Designing a nanobody against the hydrogenase maturation factor HypA

The target is HypA from a Chloroflexota bacterium, a member of a family that helps deliver nickel to hydrogenases. The binding site combines the face of a helix with the edge of a neighboring beta sheet.

Target sequence: MHELGIAQEMLKVALEYATKNNASHITQFSVAMSAAADESEESLKFHFEHVTRGTIAEGARVDITRVPVPVKCLECGNDFEWTPELIACPKCASPRIRALPQDEFKLTSIEVE

Starting nanobody, 118 residues: QVQLVETGGGLVQPGGSLKLSCAASGSTFSDLSVGWYRQAPGKQRELVATMTSDGIIISEDSVKGRFTISRDNAKNTVYLQMNSLKPEDTAVYYCNAFGLGRGGLNYWGQGTQVTVSS

Folding the sequences together gives this model.
């Protein structure tokens, strides 16, 4: 499971920082998810609920934000951010675009108490 | 060695705003977790917000939505934008820089007083 492994690694990082800051509980994870990702937000939330059981993050909220994909226009070379609502290059109107490397999921913050 | 200098503290009315700055001298600021802690009279020092070298933010739940941490690695500076201030935010605010998994690399500023009068 790609999502399970990602959730496990995010939790590991979060627990390390929470422990270093003497937090008693992690109350929220905030995750950036690529607009191009095939996975649902509910699938990622399901995996977080599973991996957090028995940890100081048990019951934490998971806030997921879809983030645009960095792309290059193959016609005019313009670099821009793609979302599903944007069907062509904003500079030249070409639909020929190429995705640039991006993390599919990224932990952006945690809230602690 | 790294020296941290805080600025921007002061007196403010409830609901007001302040922006704290912490300038670091020395190399490797970009490799450290940097952030803010606070200590009220008679209380233990507590996390406010910190940002890792790769941009992950860890923040205390009580400041959620009111305080925003940011950093400028080119200027070796970390900021704390504090909005909607409450009397319970009254404390000495300390800048901190530390290396995750690097023992002995832990730097503190001398602190700046923030007072929110009711």
């Amino acid at each position: 499971m790609h999502e399970l492994g990602i959730a496990q690694e995010m939790l590991k990082v979060a627990l390390e920082y929470a422990t270093k800051n003497n937090a008693s509980h992690i109350t929220q994870f905030s995750v950036a998810m690529s607009a191009a990702a095939d996975e649902s937000e509910e699938s990622l939330k399901f995996h977080f609920e599973h991996v957090t059981r028995g940890t100081i993050a048990e019951g934490a909220r998971v806030d997921i934000t879809r983030v645009p994909v960095p792309v290059k226009c193959l016609e005019c070379g313009n670099d821009f951010e793609w979302t599903p609502e944007l069907i062509a290059c904003p500079k030249c109107a070409s639909p020929r675009i190429r995705a640039l490397p991006q993390d599919e999921f990224k932990l952006t913050s945690i809230e602690v108490e | 060695q790294v020296q941290l200098v805080e600025t921007g503290g002061g007196l403010v009315q409830p609901g007001g705003s302040l922006k704290l700055s912490c300038a670091a001298s020395g190399s490797t600021f970009s490799d450290l977790s940097v952030g803010w802690y606070r200590q009220a009279p008679g209380k233990q020092r507590e996390l406010v917000a910190t940002m890792t070298s790769d941009g992950i933010i860890i923040s205390e739940d009580s400041v959620k939505g009111r305080f925003t941490i940011s950093r400028d690695n080119a200027k070796n500076t970390v900021y704390l934008q504090m909005n909607s201030l409450k009397p319970e935010d009254t404390a000495v605010y300390y800048c901190n820089a530390f290396g995750l998994g690097r023992g002995g690399l832990n730097y503190w500023g001398q602190g700046t007083q923030v007072t929110v009068s009711s």

Residues are numbered sequentially along each chain, without an antibody numbering scheme. All structures here are computer models, and the binding outcomes are predicted from them rather than measured.

The target's helix presents Val13, Tyr17, Lys20 and Asn21. Beside it runs a strand from Lys106 to Glu113, with Thr27, Gln28 and Arg61 nearby. The binder's CDR2 loop pairs with that strand through backbone hydrogen bonds, CDR3 lies against the helix, and framework residues touch both regions. Each candidate makes replacements in the binder and is compared with the baseline, the best design so far.

1. The first candidate changes phenylalanine 98 to tryptophan and leucine 100 to phenylalanine. In CDR3, Phe98 rests on target Lys20, and Leu100 on target Glu16, Tyr17 and Lys20. The pair is expected to reduce affinity. No reliable binding pose emerges, so crowding of the helix by larger rings is only a possibility.

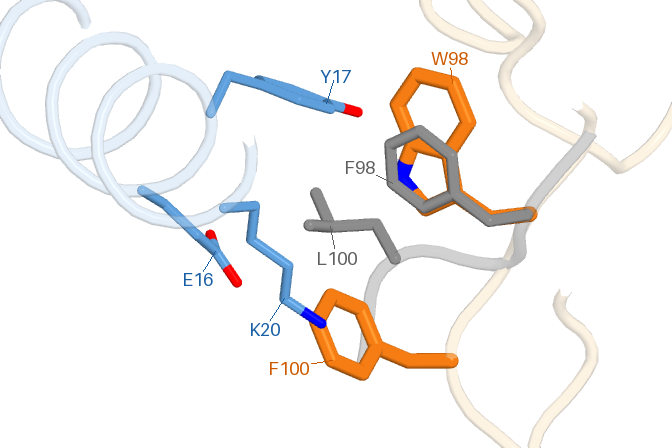
Phenylalanine 98 to tryptophan and leucine 100 to phenylalanine are overlaid on the earlier pose near Glu16, Tyr17 and Lys20, with old side chains gray, new ones orange and target residues blue. These views use one predicted model apiece and draw its polar contacts as dashes; the text follows the consensus of the predictions, so the two can differ.

2. Next come isoleucine 58 to tyrosine and leucine 100 to glutamate. Ile58 sits between helix and strand, against target Tyr17, Ile110 and Val112, while Leu100 lies on the helix. A large reduction in affinity is expected. The model cannot place this binder with confidence; both replacements put polar groups where nonpolar side chains packed, and either could be responsible.

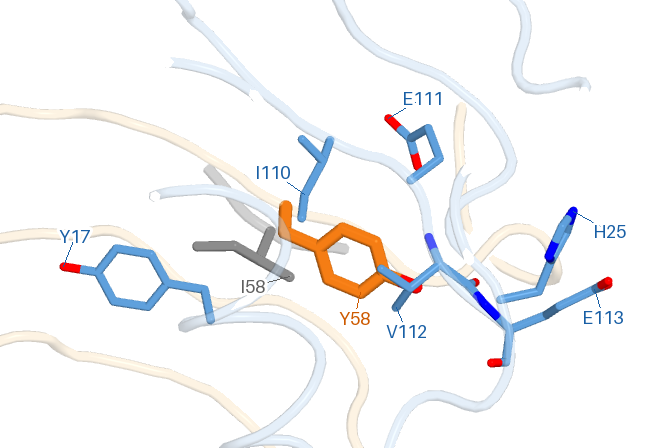
Isoleucine 58 to tyrosine is overlaid on the earlier pose near target Tyr17, Ile110 and Val112.

3. This candidate combines isoleucine 58 to tryptophan with serine 59 to histidine. Beside the nonpolar contacts of Ile58, Ser59 pairs its backbone with target Ile110 and Val112 and hydrogen-bonds to Glu111. Affinity is expected to fall sharply. The pose is again uncertain, plausibly because tryptophan is too bulky for the space between helix and strand.

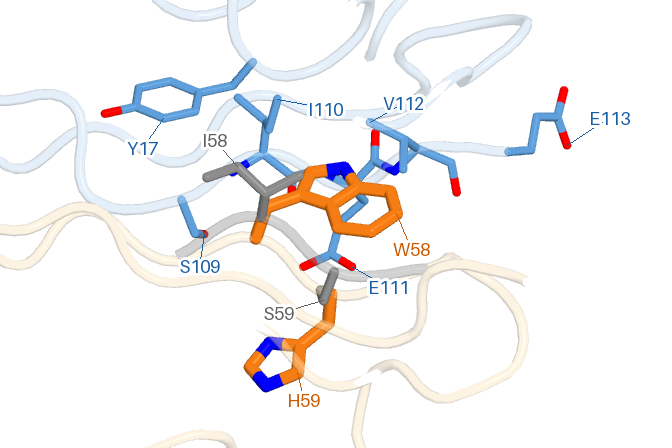
Isoleucine 58 to tryptophan and serine 59 to histidine are overlaid on the earlier pose near target Tyr17 and Ser109 to Glu113.

4. Serine 59 to arginine acts alone on the residue that hydrogen-bonds to target Glu111. It is expected to enhance affinity greatly. Arg59 keeps the backbone pairing, lies along Glu111 and forms a salt bridge with it. A long, positive side chain apparently suits this acidic spot, and the candidate becomes the baseline.

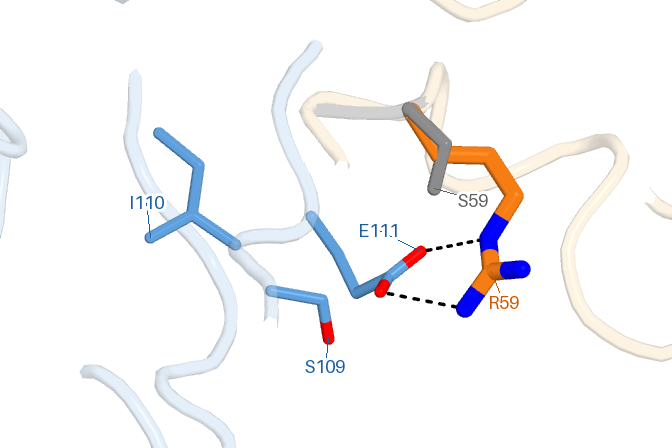
Serine 59 to arginine is shown with target Ser109, Ile110 and Glu111.

5. Leucine 32 to asparagine accompanies isoleucine 56 to leucine. Leu32, in CDR1, has no steady target contact, and Ile56 touches target Leu107. Together they are expected to enhance affinity, and both are carried forward. Asn32 also makes no steady contact, but Leu56 reaches target Tyr17, Leu107, Thr108 and Ser109. That broader packing is the likelier cause, although neither replacement is tested alone.

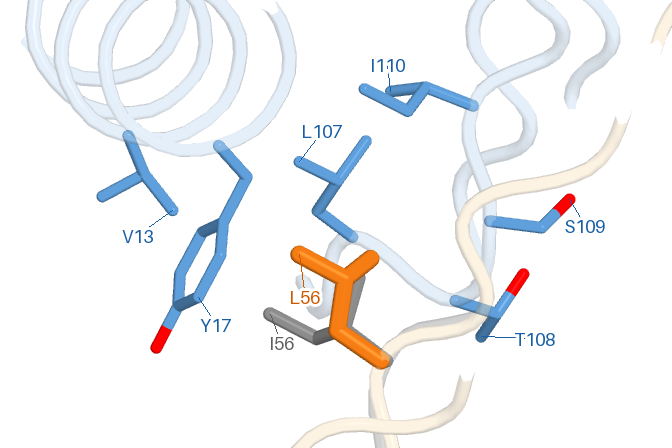
Isoleucine 56 to leucine is shown with target Val13, Tyr17 and Leu107 to Ile110.

6. Here the replacements are glycine 55 to glutamine and isoleucine 57 to tyrosine. Gly55 grazes target Thr108; Ile57 pairs its backbone with target Thr108 and Ile110 and rests on Ser109. The expectation is reduced affinity. Both positions keep their contacts, which leaves the loss largely unexplained, though binder Lys64 moves near the like-charged target Arg61.

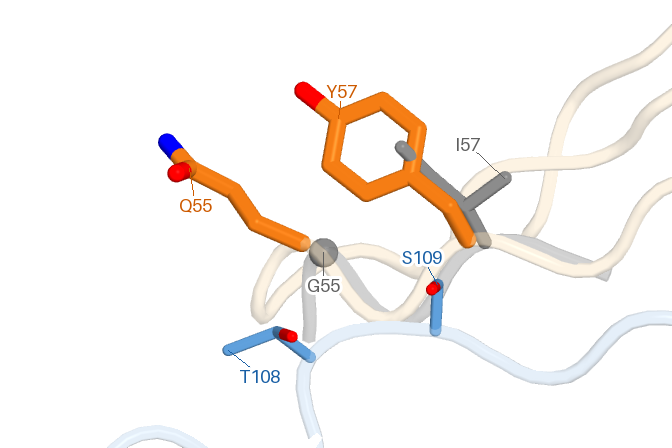
Glycine 55 to glutamine and isoleucine 57 to tyrosine are shown with target Thr108 and Ser109.

7. Phenylalanine 98 to glutamate is paired with leucine 105 to glutamate. In the baseline, Phe98 only brushes target Lys20, and Leu105 has no steady contact. This candidate is expected to enhance affinity and becomes the baseline. Glu98 forms a salt bridge with Lys20, probably a better use of the position than a marginal ring contact. Glu105 finds no steady partner, but its share cannot be separated.

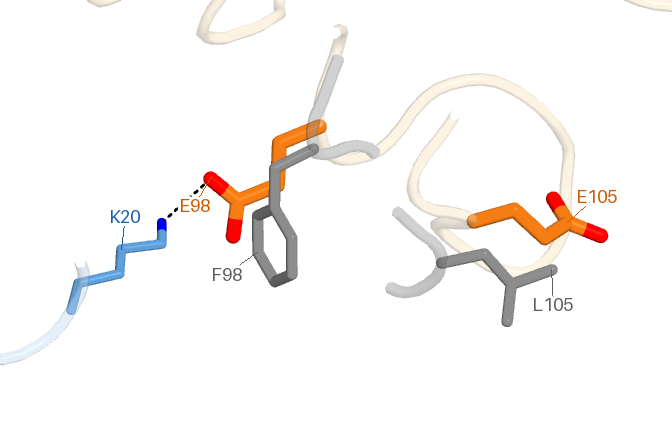
Phenylalanine 98 to glutamate and leucine 105 to glutamate are shown with target Lys20.

8. Leucine 56 to isoleucine joins glutamate 98 to tyrosine. Leu56 spans the target's helix and strand, and Glu98 bridges to target Lys20. These replacements are expected to reduce affinity. Ile56 makes only glancing contacts, and Tyr98 leans on Lys20 without a charge pair. The result fits the readings of candidates 5 and 7, since both proposed gains are undone.

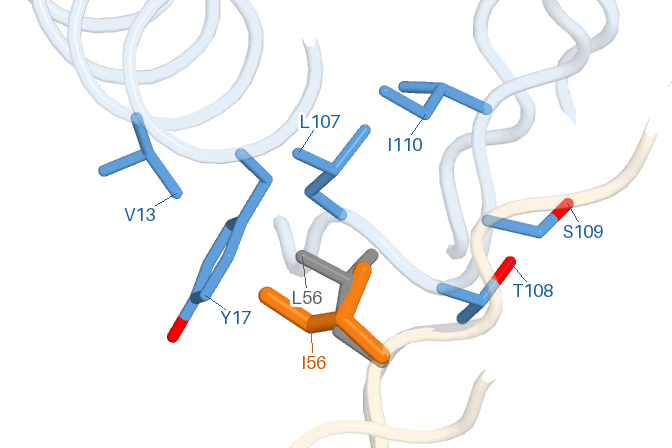
Leucine 56 to isoleucine is shown with target Val13, Tyr17 and Leu107 to Ile110.

9. Threonine 52 to tyrosine comes with isoleucine 57 to tyrosine. Thr52 touches target Tyr17, and Ile57 lies along the strand over target Ser109. Lower affinity is expected. Tyr52 adds a hydrogen bond to target Asn21 and Tyr57 keeps the pairing, but binder Leu56 loses target Thr108 and Ser109. The added bulk may shift the loop at a cost the new bond does not repay.

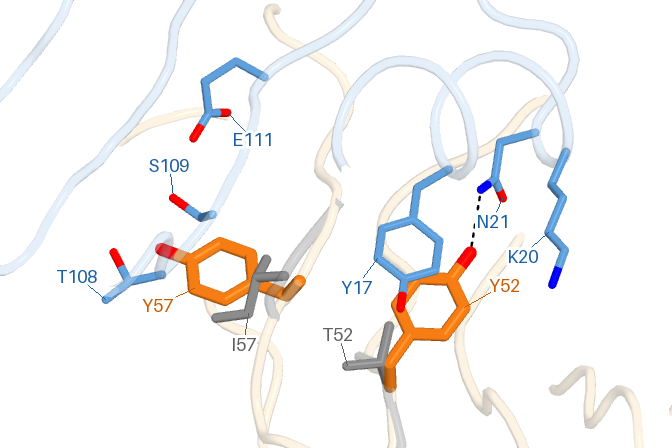
Threonine 52 to tyrosine and isoleucine 57 to tyrosine are shown with target Tyr17, Asn21, Thr108 and Ser109.

10. Isoleucine 57 to tyrosine now accompanies isoleucine 58 to phenylalanine, altering the strand-pairing residue and its neighbor on target Tyr17, Ile110 and Val112. The combination is expected to reduce affinity greatly. Tyr57 holds its contacts, while Phe58 gains target Ala14 and loses Val112. Binder Leu56 also leaves Tyr17, and binder Asp61 nears the like-charged target Glu111, suggesting that the ring at 58 disturbs the fit.

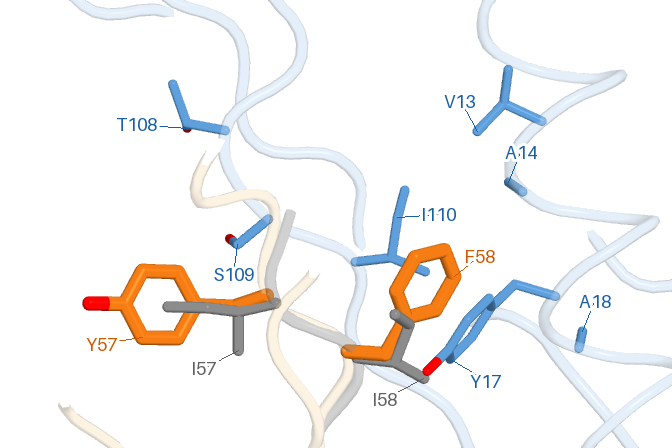
Isoleucine 57 to tyrosine and isoleucine 58 to phenylalanine are shown with target Ala14, Tyr17, Ser109 and Ile110.

11. The replacements are isoleucine 58 to valine and arginine 59 to histidine. Ile58 touches both helix and strand, and Arg59 bridges to target Glu111. Affinity is expected to decline. Val58 no longer reaches target Tyr17, and His59 offers Glu111 a hydrogen bond in place of the salt bridge. Binder Asp61 also loses its bridge to target Arg61, so several losses probably add up.

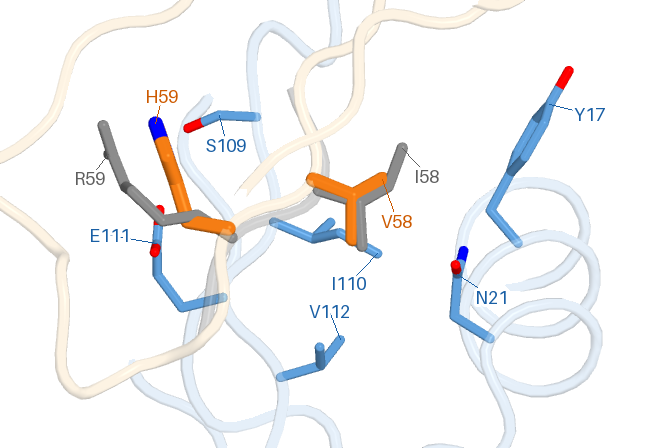
Isoleucine 58 to valine and arginine 59 to histidine are shown with target Tyr17, Ile110, Glu111 and Val112.

12. Serine 33 to threonine is combined with arginine 59 to tyrosine. Ser33 skims target Tyr17, while Arg59 holds target Glu111. A steep drop in affinity is expected. Thr33 has no steady contact, and Tyr59 retains only the backbone pairing. Binder Asp61 also approaches Glu111, so an attraction has likely given way to a repulsion.

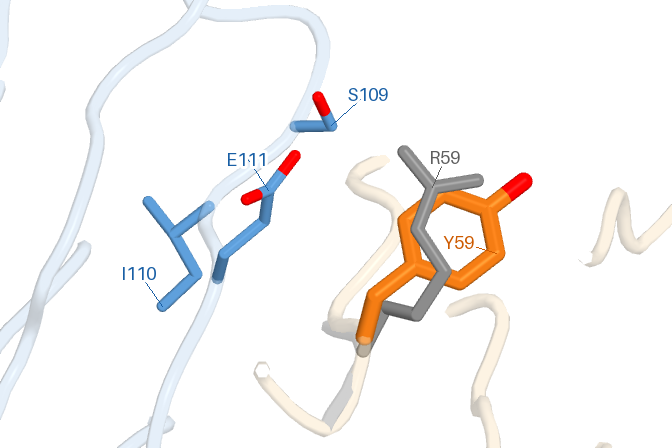
Arginine 59 to tyrosine is shown with target Ser109, Ile110 and Glu111.

13. Arginine 59 to lysine and glutamate 98 to tryptophan alter the partners of target Glu111 and Lys20, respectively. They are expected to reduce affinity substantially. Lys59, though positive, lies against Glu111 without a salt bridge, and Trp98 simply rests on target Tyr17 and Lys20. With the bridge from binder Asp61 to target Arg61 also gone, lost charge pairing is the probable cause.

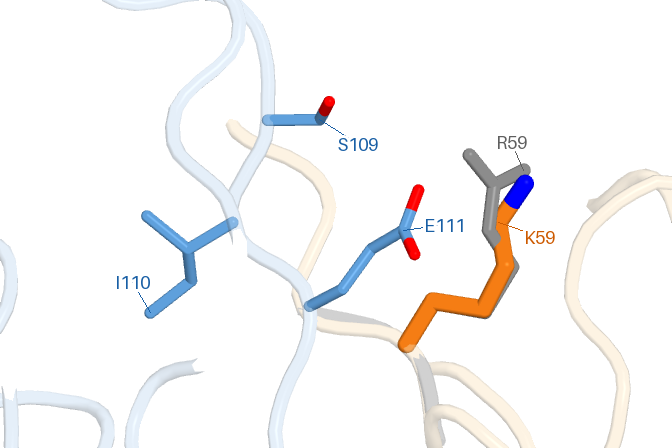
Arginine 59 to lysine is shown with target Ser109, Ile110 and Glu111.

14. This candidate carries isoleucine 57 to alanine and arginine 59 to histidine, at the strand-pairing positions facing target Ser109 and Glu111. Reduced affinity is expected. Ala57 preserves its contacts, and His59 again makes a hydrogen bond instead of a salt bridge. Binder Tyr37 loses target Asn21 and binder Asp61 its bridge to target Arg61, suggesting that backbone pairing cannot compensate for weaker side-chain contacts.

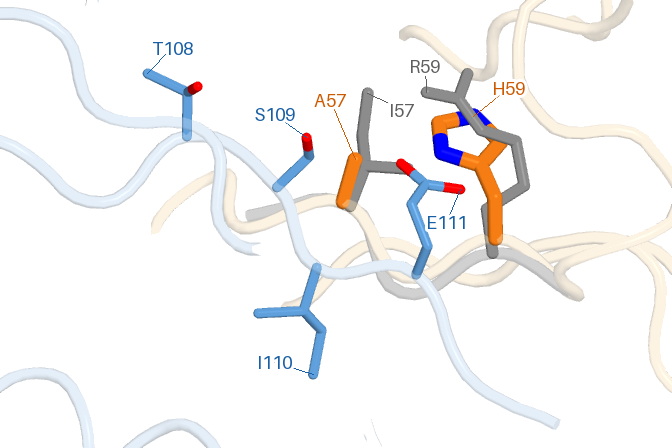
Isoleucine 57 to alanine and arginine 59 to histidine are shown with target Thr108 to Glu111.

15. Isoleucine 58 to leucine and arginine 59 to valine change the residues on target Tyr17, Ile110 and Val112 and on Glu111. The pair is expected to reduce affinity. Leu58 keeps its partners and adds target Asn21, and binder Thr50 and Leu56 gain hydrogen bonds to Tyr17. However, Val59 cannot bridge to Glu111, and binder Asp61 loses its bridge too, which seems to outweigh the gains.

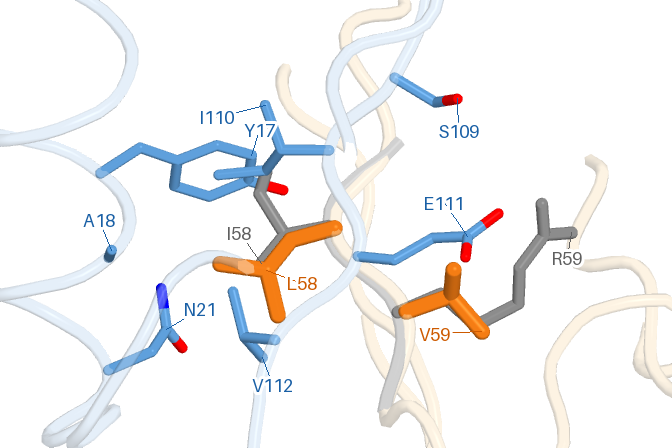
Isoleucine 58 to leucine and arginine 59 to valine are shown with target Tyr17, Asn21, Ile110, Glu111 and Val112.

16. Isoleucine 57 to methionine goes with isoleucine 58 to arginine. Ile57 covers target Ser109, and Ile58 nestles among target Tyr17, Ile110 and Val112. Affinity is expected to be far lower. No dependable pose results, perhaps because a long, charged side chain is forced into nonpolar surroundings at 58.

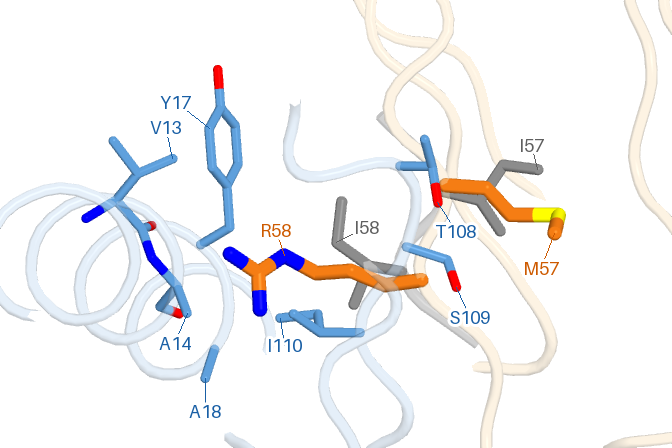
Isoleucine 57 to methionine and isoleucine 58 to arginine are overlaid on the earlier pose near target Tyr17, Ser109 and Ile110.

17. Aspartate 31 to isoleucine changes a CDR1 residue with no steady target contact. It is expected to leave affinity about the same, and the baseline stays. Ile31 makes no steady contact either, which presumably explains why so different a side chain matters so little.

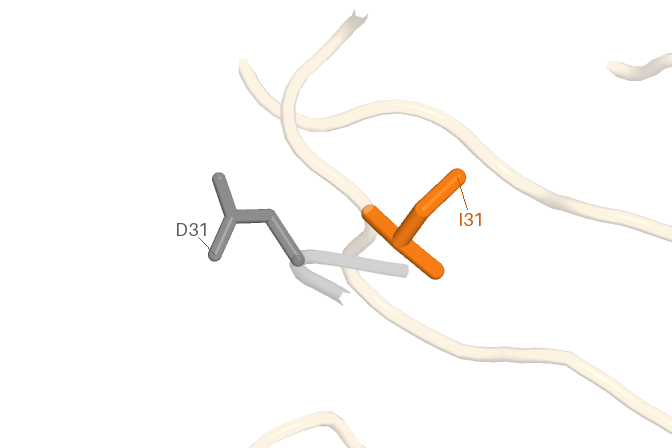
Aspartate 31 to isoleucine is shown, with no target residue near enough to draw.

18. Leucine 56 to proline is paired with arginine 59 to serine. Leu56 contacts target Tyr17 and Leu107 to Ser109, and Arg59 bridges to target Glu111. This is expected to reduce affinity severely. The pose becomes uncertain. Serine cannot form the bridge but was compatible with the starting pose, so proline may additionally distort the backbone entering the paired strand.

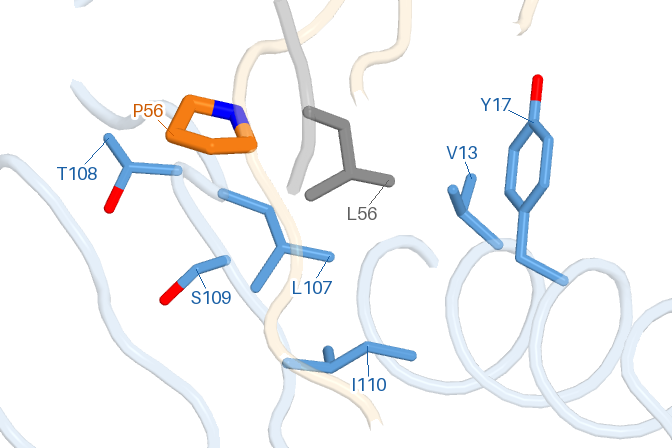
Leucine 56 to proline is overlaid on the earlier pose near target Val13, Tyr17 and Leu107 to Ile110.

The best design overall is candidate 7, which differs from the start by Asn32, Leu56, Arg59, Glu98 and Glu105. Its modeled interface is confident, and it is expected to bind far more strongly than the starting nanobody.

Final sequence: QVQLVETGGGLVQPGGSLKLSCAASGSTFSDNSVGWYRQAPGKQRELVATMTSDGLIIREDSVKGRFTISRDNAKNTVYLQMNSLKPEDTAVYYCNAEGLGRGGENYWGQGTQVTVSS

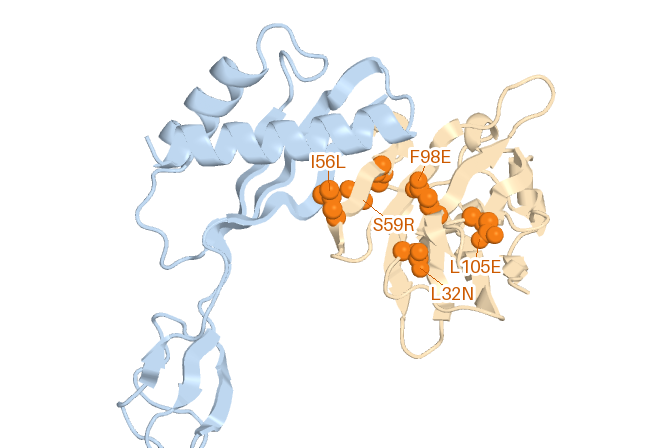
The final complex shows the target in pale blue and the binder in pale orange, with side chains that differ from the start as orange spheres.

Against this target, the predictions favor backbone pairing from binder positions 57 and 59 to target Thr108, Ile110 and Val112, supported by medium-sized nonpolar side chains: leucine at 56 and isoleucine at 58, both reaching target Tyr17. They also favor matched charges, with arginine at 59 for target Glu111 and glutamate at 98 for target Lys20. Only the arginine's benefit is established by a single replacement. In the framework, Tyr37 and Leu47 meet target Asn21, Asp61 meets target Thr27, Arg61 and Val112, and Lys64 meets target Gln28 and Glu111.

The predictions disfavor aromatic or charged side chains at binder position 58, tyrosine at 57, proline at 56, and giving up either Arg59 or Glu98, although all of this comes from paired replacements. Extra contacts elsewhere are not expected to help when they come at the cost of the strand packing or the salt bridges.